# Reading the interface of a minibinder against integration host factor subunit beta

Target, integration host factor subunit beta: MTKADIVDQIAERTGLTKKDVAETVDSFLNAVARALANGHHIEIRGFGTFRVKDRKSRIARNPRTGEAVPVPPRKVPVFKVSKELKDMVAQG

Starting binder, 63 residues: DDDDDEENIRAFMRLLRRLGIRDALETLARALSIGINRLEEKGEDEVAEAVKEIRKQVIKELQ

Predicted starting complex, target first:
């Protein structure tokens, strides 16, 4: 399914022009990419939260030998669906 | 800037809420796939992997 297919479906269902829908889709995708690249938190009430959780560098230990094993920092993406949305999906 | 990003996401959310909940989640997953392809074409592989993880979590909610 292409972008054009998604745009056509949304425009048909919403009554918006294909141009307006396409711009909204593009702007959304750019905003999500920027937020994830920058580690920003974005909350959408009634839908969910997009965020990146920074996992700090830490030292783990091998429980058998006691050897220290460094764990490098990395970014961990998280999408958390709101309770409202989960309840609606379960009901429906 | 952050204000523009939040409004752009809210605008898309408003469109999705008009589709009904399962169609909204399906459409979100499809849109994220398009974004993943674009990021991979730009060579932004780390961001693309982050978006893939988000898409996986959205798909999980459909099940």
């Amino acid at each position: 399914m292409t972008k054009a297919d998604i745009v056509d479906q949304i425009a048909e269902r919403t009554g918006l022009t294909k141009k307006d829908v396409a711009e909204t889709v593009d702007s959304f995708l750019n905003a999500v990419a920027r937020a994830l690249a920058n580690g920003h938190h974005i909350e959408i009430r009634g839908f969910g939260t997009f965020r990146v959780k920074d996992r700090k560098s830490r030292i783990a230990r091998n429980p058998r030998t006691g050897e220290a094993v460094p764990v490098p920092p990395r970014k961990v993406p998280v999408f958390k669906v709101s309770k409202e949305l989960k309840d609606m999906v379960a009901q429906g | 800037d952050d204000d523009d990003d939040e409004e752009n996401i809210r605008a898309f959310m408003r469109l999705l809420r008009r589709l009904g909940i399962r169609d909204a989640l399906e459409t979100l997953a499809r849109a994220l796939s398009i974004g993943i392809n674009r990021l991979e074409e730009k060579g932004e592989d780390e961001v693309a992997e982050a978006v893939k993880e988000i898409r996986k979590q959205v798909i999980k909610e459909l099940q």

The target site was largely hydrophobic, with helical residues such as F28, V32 and L36 alongside loop residues such as I44, F47, F50 and F79. It also offered charged partners, including R13, D26 and R34. The binder met this surface with three helices.

Every structure and every effect on binding described here was computed, not measured. Each round added mutations to the incumbent, the best design so far, and was judged against it.

## Helix 1 and its partners across the site

Round 1 combined I9F and L39E, which were predicted to impair binding greatly. Binder I9, in helix 1, had nestled among target F28, A31, V32, I42 and I44, while L39, in helix 2, rested on target A33. The variant could not be placed reliably. Phenylalanine may have crowded the pocket, or glutamate may have brought charge to a nonpolar contact.

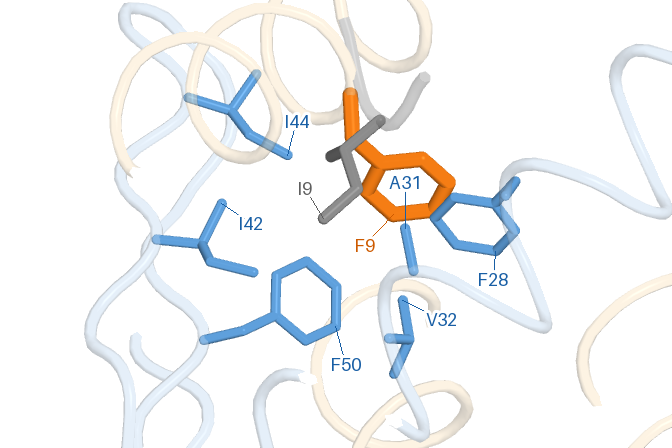
I9F is overlaid on the earlier pose near target F28, V32 and I44, with the old side chain gray, the new one orange and target residues blue. The close-ups each come from a single predicted structure, whose polar contacts are dashed; the description keeps to bonds found in a majority of the models.

Round 2, F12V with V58Y, gave a far poorer predicted binder. The ring of binder F12 had lain against target T24, V25 and F28, and V58, in helix 3, against target F79. No dependable pose emerged. Valine plausibly left a gap at position 12, although the bulky tyrosine could also have been responsible.

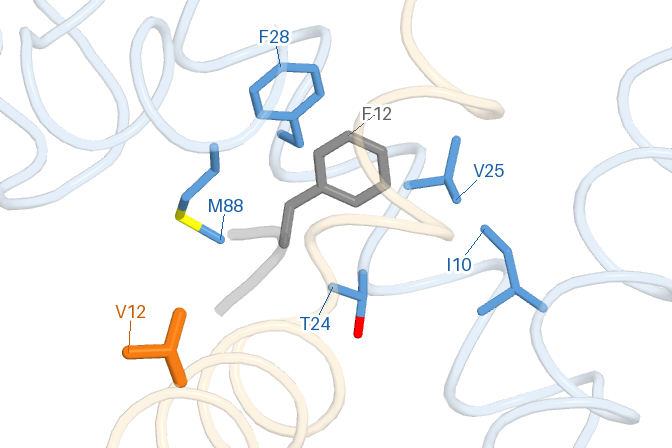
F12V is superimposed on the earlier pose beside target T24, V25 and F28.

In round 3, R18S, R22I and A50E underperformed badly in silico. Binder R18 had hydrogen-bonded to the backbone of target T14, R22 had only grazed target V89, and A50 had fitted against target L36 and P77. The new arrangement was uncertain, but a carboxylate in alanine's small hydrophobic space was a likely liability.

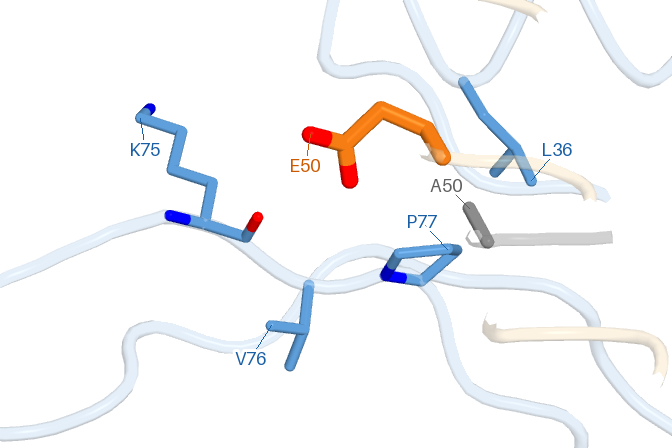
A50E is shown with target L36, V76 and P77.

Round 4 introduced R18Q and R30M, and predicted binding was essentially unchanged. Glutamine stayed against target T14 without the backbone hydrogen bond, and methionine covered target M1 and I6 as arginine had. Binder I9 and F12 also reached target F50 and I10, respectively. Neither arginine's charge appeared essential, but the incumbent was retained.

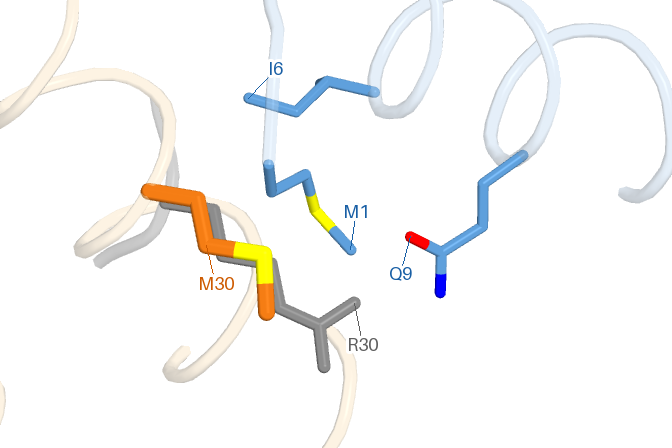
R30M appears beside target M1, I6 and Q9.

For D5E and F12L, in round 5, the predicted effect was strongly negative. Binder D5 had touched target A31 and formed a salt bridge with target R34; the variant had no trustworthy placement. Both mutations looked conservative, yet the longer acid may have misaligned the bridge, and leucine lacked the flat ring that had met target F28.

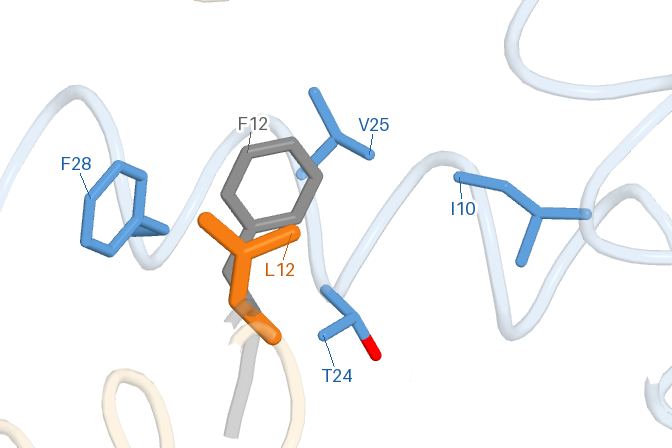
F12L is drawn among target I10, T24, V25 and F28.

Round 6 paired F12H with R22Y and also produced a much poorer predicted binder. Its contacts could not be assigned with confidence. Since binder R22 had been peripheral, suspicion fell on histidine, whose ring was perhaps too polar for target V25 and F28, though the mutations were not tested separately.

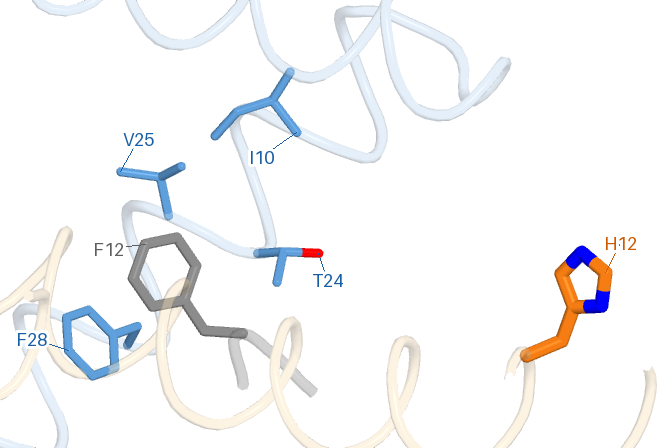
F12H is laid onto the earlier pose near target T24, V25 and F28.

## The target's loops and the helices beside them

Round 7 brought D1S and M13F, which were predicted to improve binding. Binder position 1 made no stable target contact before or after. At position 13, phenylalanine kept methionine's contacts with target I44 and F47 and added F50, suggesting that a ring filled this aromatic patch more completely. Both mutations entered the incumbent.

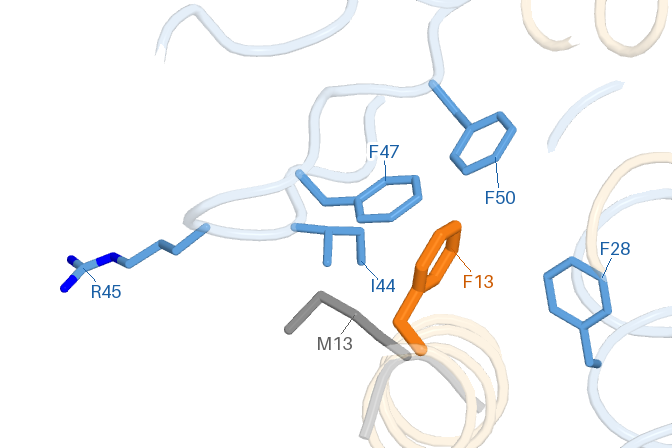
M13F is shown with target I44, F47 and F50.

With E6A and I54V, round 8 outperformed the incumbent in silico, and both mutations were kept. Binder A6 settled against target I42, which glutamate had scarcely reached. In helix 3, V54 retained target L36, F50 and F79 but gave up P77. Removing charge beside a hydrophobic residue may have helped; the contacts offered no clear benefit for valine.

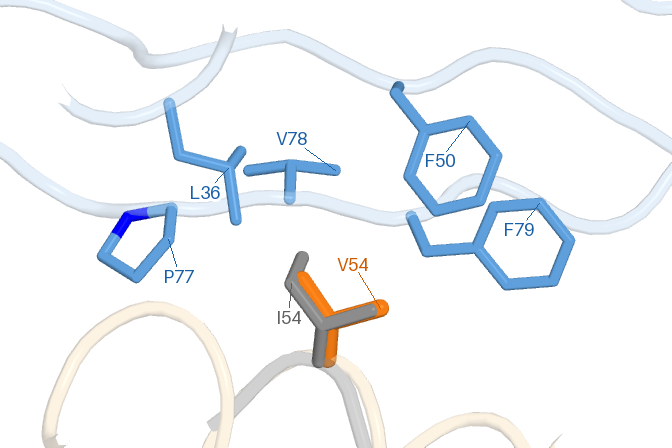
I54V appears among target L36, F50, P77 and F79.

Round 9 tested F12I and F13L, with a strongly negative predicted effect. These neighboring binder rings had together covered a surface running from target T24 and F28 to F47 and F50. Without them, no reliable complex was found. Every replacement of F12 had now fared poorly, always alongside another mutation, which suggested that ring shape mattered as well as hydrophobicity.

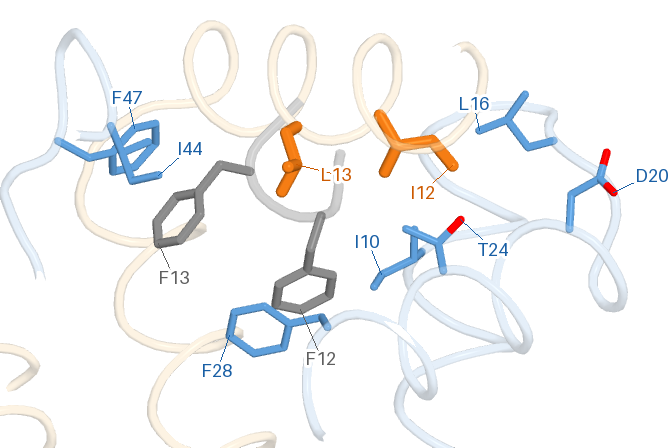
F12I and F13L are overlaid on the earlier pose near target T24, F28, I44 and F47.

D2Q and Q57H, in round 10, made no appreciable difference in silico and were not adopted. Binder Q2 still touched target H40 but lost aspartate's hydrogen bond. H57 remained against target V78 and F79, without glutamine's bonds to the target backbone at P77 and F79. Such bonds may have contributed little because water competes for them.

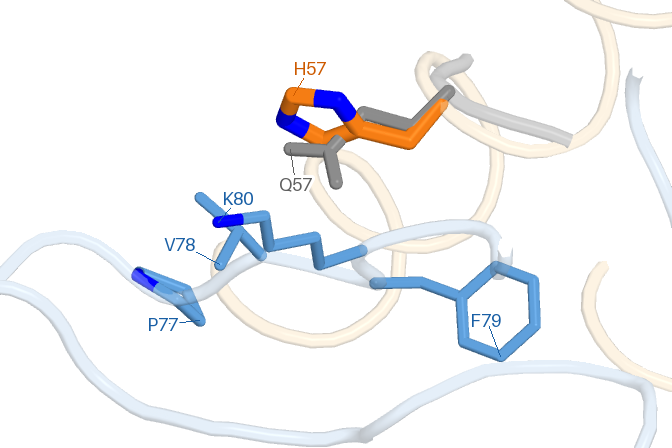
Q57H is drawn beside target P77, V78 and F79.

## The target's helical face

Round 11 combined N8G and L39F and was a poorer predicted binder. Binder N8 had leaned on target S27, whereas glycine merely brushed target F28. F39 still met target A33, but binder I34, V47 and A50 lost their contacts with target L29, A37 and L36, respectively. The larger ring may have propped the surfaces apart, or glycine may have loosened helix 1.

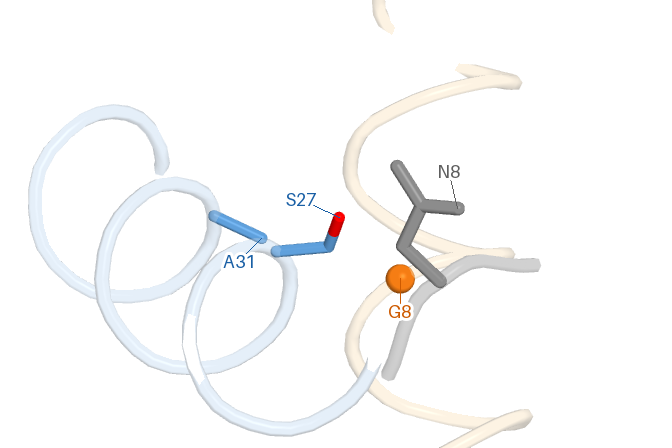
N8G is shown near target S27 and A31.

In round 12, D23M and A31F were predicted to impair binding severely. The first removed the charge behind binder D23's salt bridge to target R13. The second put a large ring where binder A31 had lightly touched target I6, F28 and L29. With no credible pose, crowding remained a guess, but a light contact need not mean spare room.

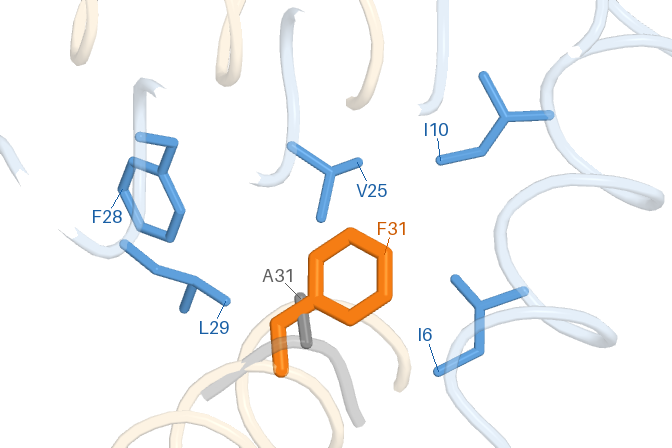
The binder's A31F appears among target I6, V25, F28 and L29.

R18K and I34E, in round 13, underperformed by a wide margin in silico. Binder I34, in helix 2, had lain against target K3, I6 and L29, and the variant's placement was unresolved. Because position 18 had tolerated glutamine in round 4, the likelier cause was glutamate's charge against a mostly nonpolar patch.

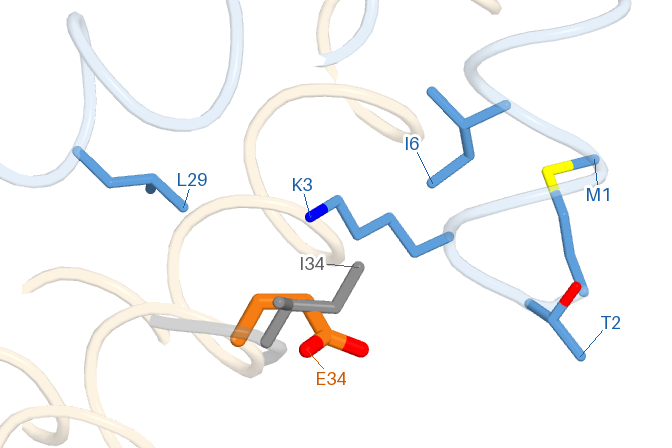
I34E is drawn with target K3, I6 and L29.

Round 14 made I9R and L32Q, and the predicted effect was again strongly negative. Both original binder residues had contacted target F28, with I9 also surrounded by target V32, I44 and F50. No convincing pose remained. Burying either a charge or an amide there would probably have cost hydration without supplying polar partners.

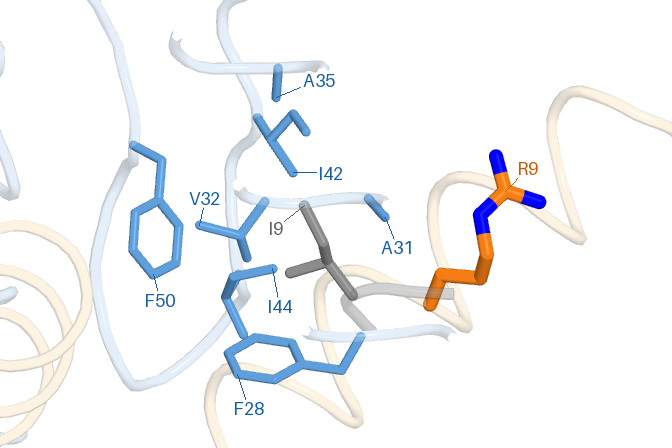
I9R is superimposed on the earlier pose among target F28, V32, I44 and F50.

## The binder's first loop and the flanks of the site

Round 15, with L19Q, I21M and A50L, yielded a far poorer predicted binder. Binder L19, in the loop after helix 1, had touched target R13; I21 had met target L85 and M88; and A50 had sat against target L36 and P77. The new contacts were uncertain. Glutamine's polarity or leucine's bulk could have explained the result, and methionine could not be excluded.

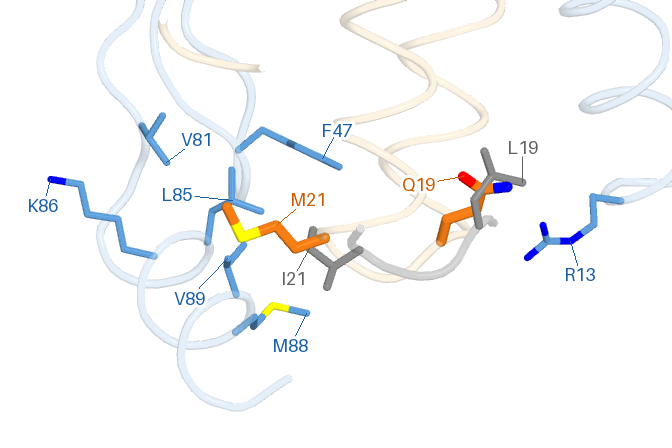
I21M and L19Q are laid onto the earlier pose near target R13, L85 and M88.

A6M and I34Q, in round 16, were predicted to impair binding sharply. Binder A6 had adjoined target I42, and I34 had covered target I6 and L29; the variant lacked a reliable pose. Since neutral glutamine fared like glutamate, position 34 seemed to need a nonpolar side chain, although methionine might also have been too large at position 6.

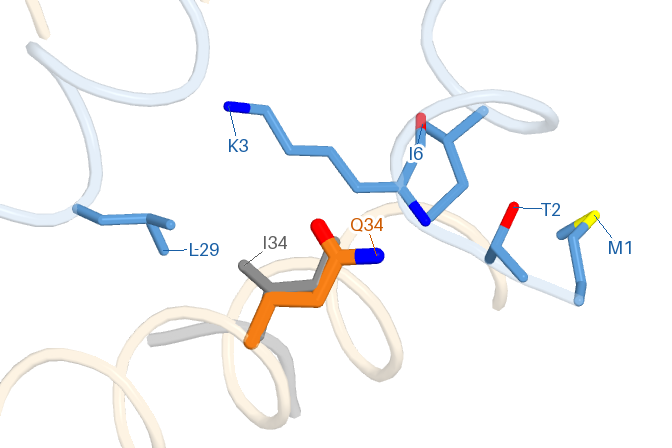
I34Q is shown beside target K3, I6 and L29.

Round 17 introduced L19F and I21P, giving a better predicted binder that became the incumbent. Where leucine had met only target R13, F19 spread across target Q9, I10 and R13. P21 kept target M88 and exchanged L85 for V89, near the start of binder helix 2, where proline is often tolerated.

Elsewhere, binder F13, L15 and L16 gained target F79, T14 and F47, respectively, while binder I9, F12 and Q57 lost their packing against target I42, T24 and F79. The broader ring, a stiffer turn or both may have reseated the binder.

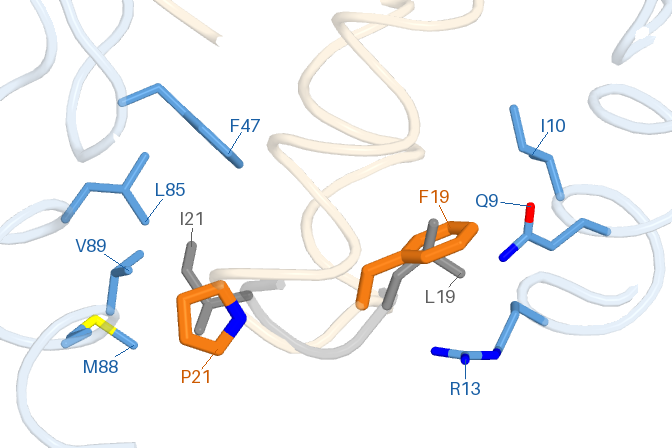
I21P and L19F appear with target Q9, I10, R13, M88 and V89.

In round 18, R18H, N37R and Q57S had a positive predicted effect, and all were carried forward. Binder H18 stayed on target T14 but lost arginine's bond to the backbone of target R13. Position 37 had no persistent contact in either form. S57 met target V78 and hydrogen-bonded to the backbone of target F79, which Q57 had by then only skimmed.

Serine's short reach may have suited the shifted pose, but its contribution was not isolated. Binder A6, A50 and V54 also lost contact with target I42, P77 and F79, respectively, so the contacts explained the gain only partly.

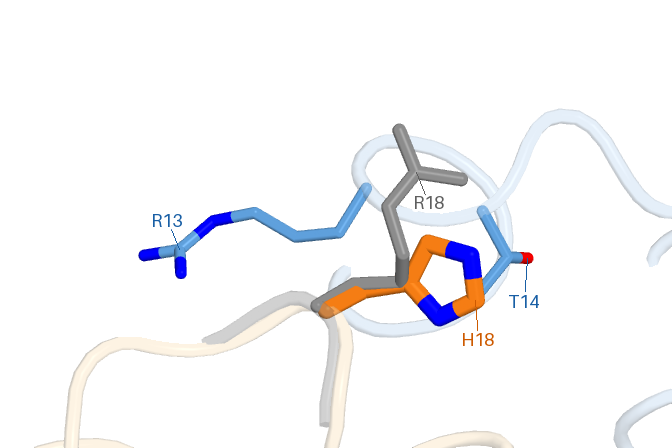
R18H is drawn beside target R13 and T14.

## The whole interface

The round 18 design was the best overall and a far better predicted binder than the start. It carried D1S, E6A, M13F, R18H, L19F, I21P, N37R, I54V and Q57S.

Final binder: SDDDDAENIRAFFRLLRHFGPRDALETLARALSIGIRRLEEKGEDEVAEAVKEVRKSVIKELQ

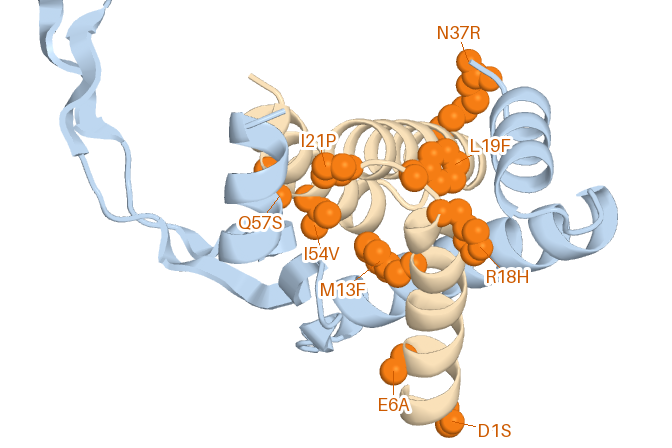
The final complex shows the target in pale blue and the binder in pale orange, with side chains that differ from the start as orange spheres.

Because mutations always came in groups, preferences at single positions remained inferences. The predictions favored a hydrophobic face on binder helix 1: isoleucine at 9 and phenylalanines at 12 and 13, covering target F28, I44, F47 and F50. They also favored a ring at binder 19 together with proline at 21, aliphatic side chains at 32, 34 and 39, and small ones at 6, 31 and 50. On helix 3, valine at 54 and serine at 57 suited the target's loop around V78.

Around this core, the favored designs kept binder D5 and D23 opposite target R34 and R13, while binder positions 2, 18, 30 and 57 tolerated some change. The predictions argued against replacing binder F12, putting polar or charged groups into hydrophobic contacts, and enlarging side chains where the two surfaces already met.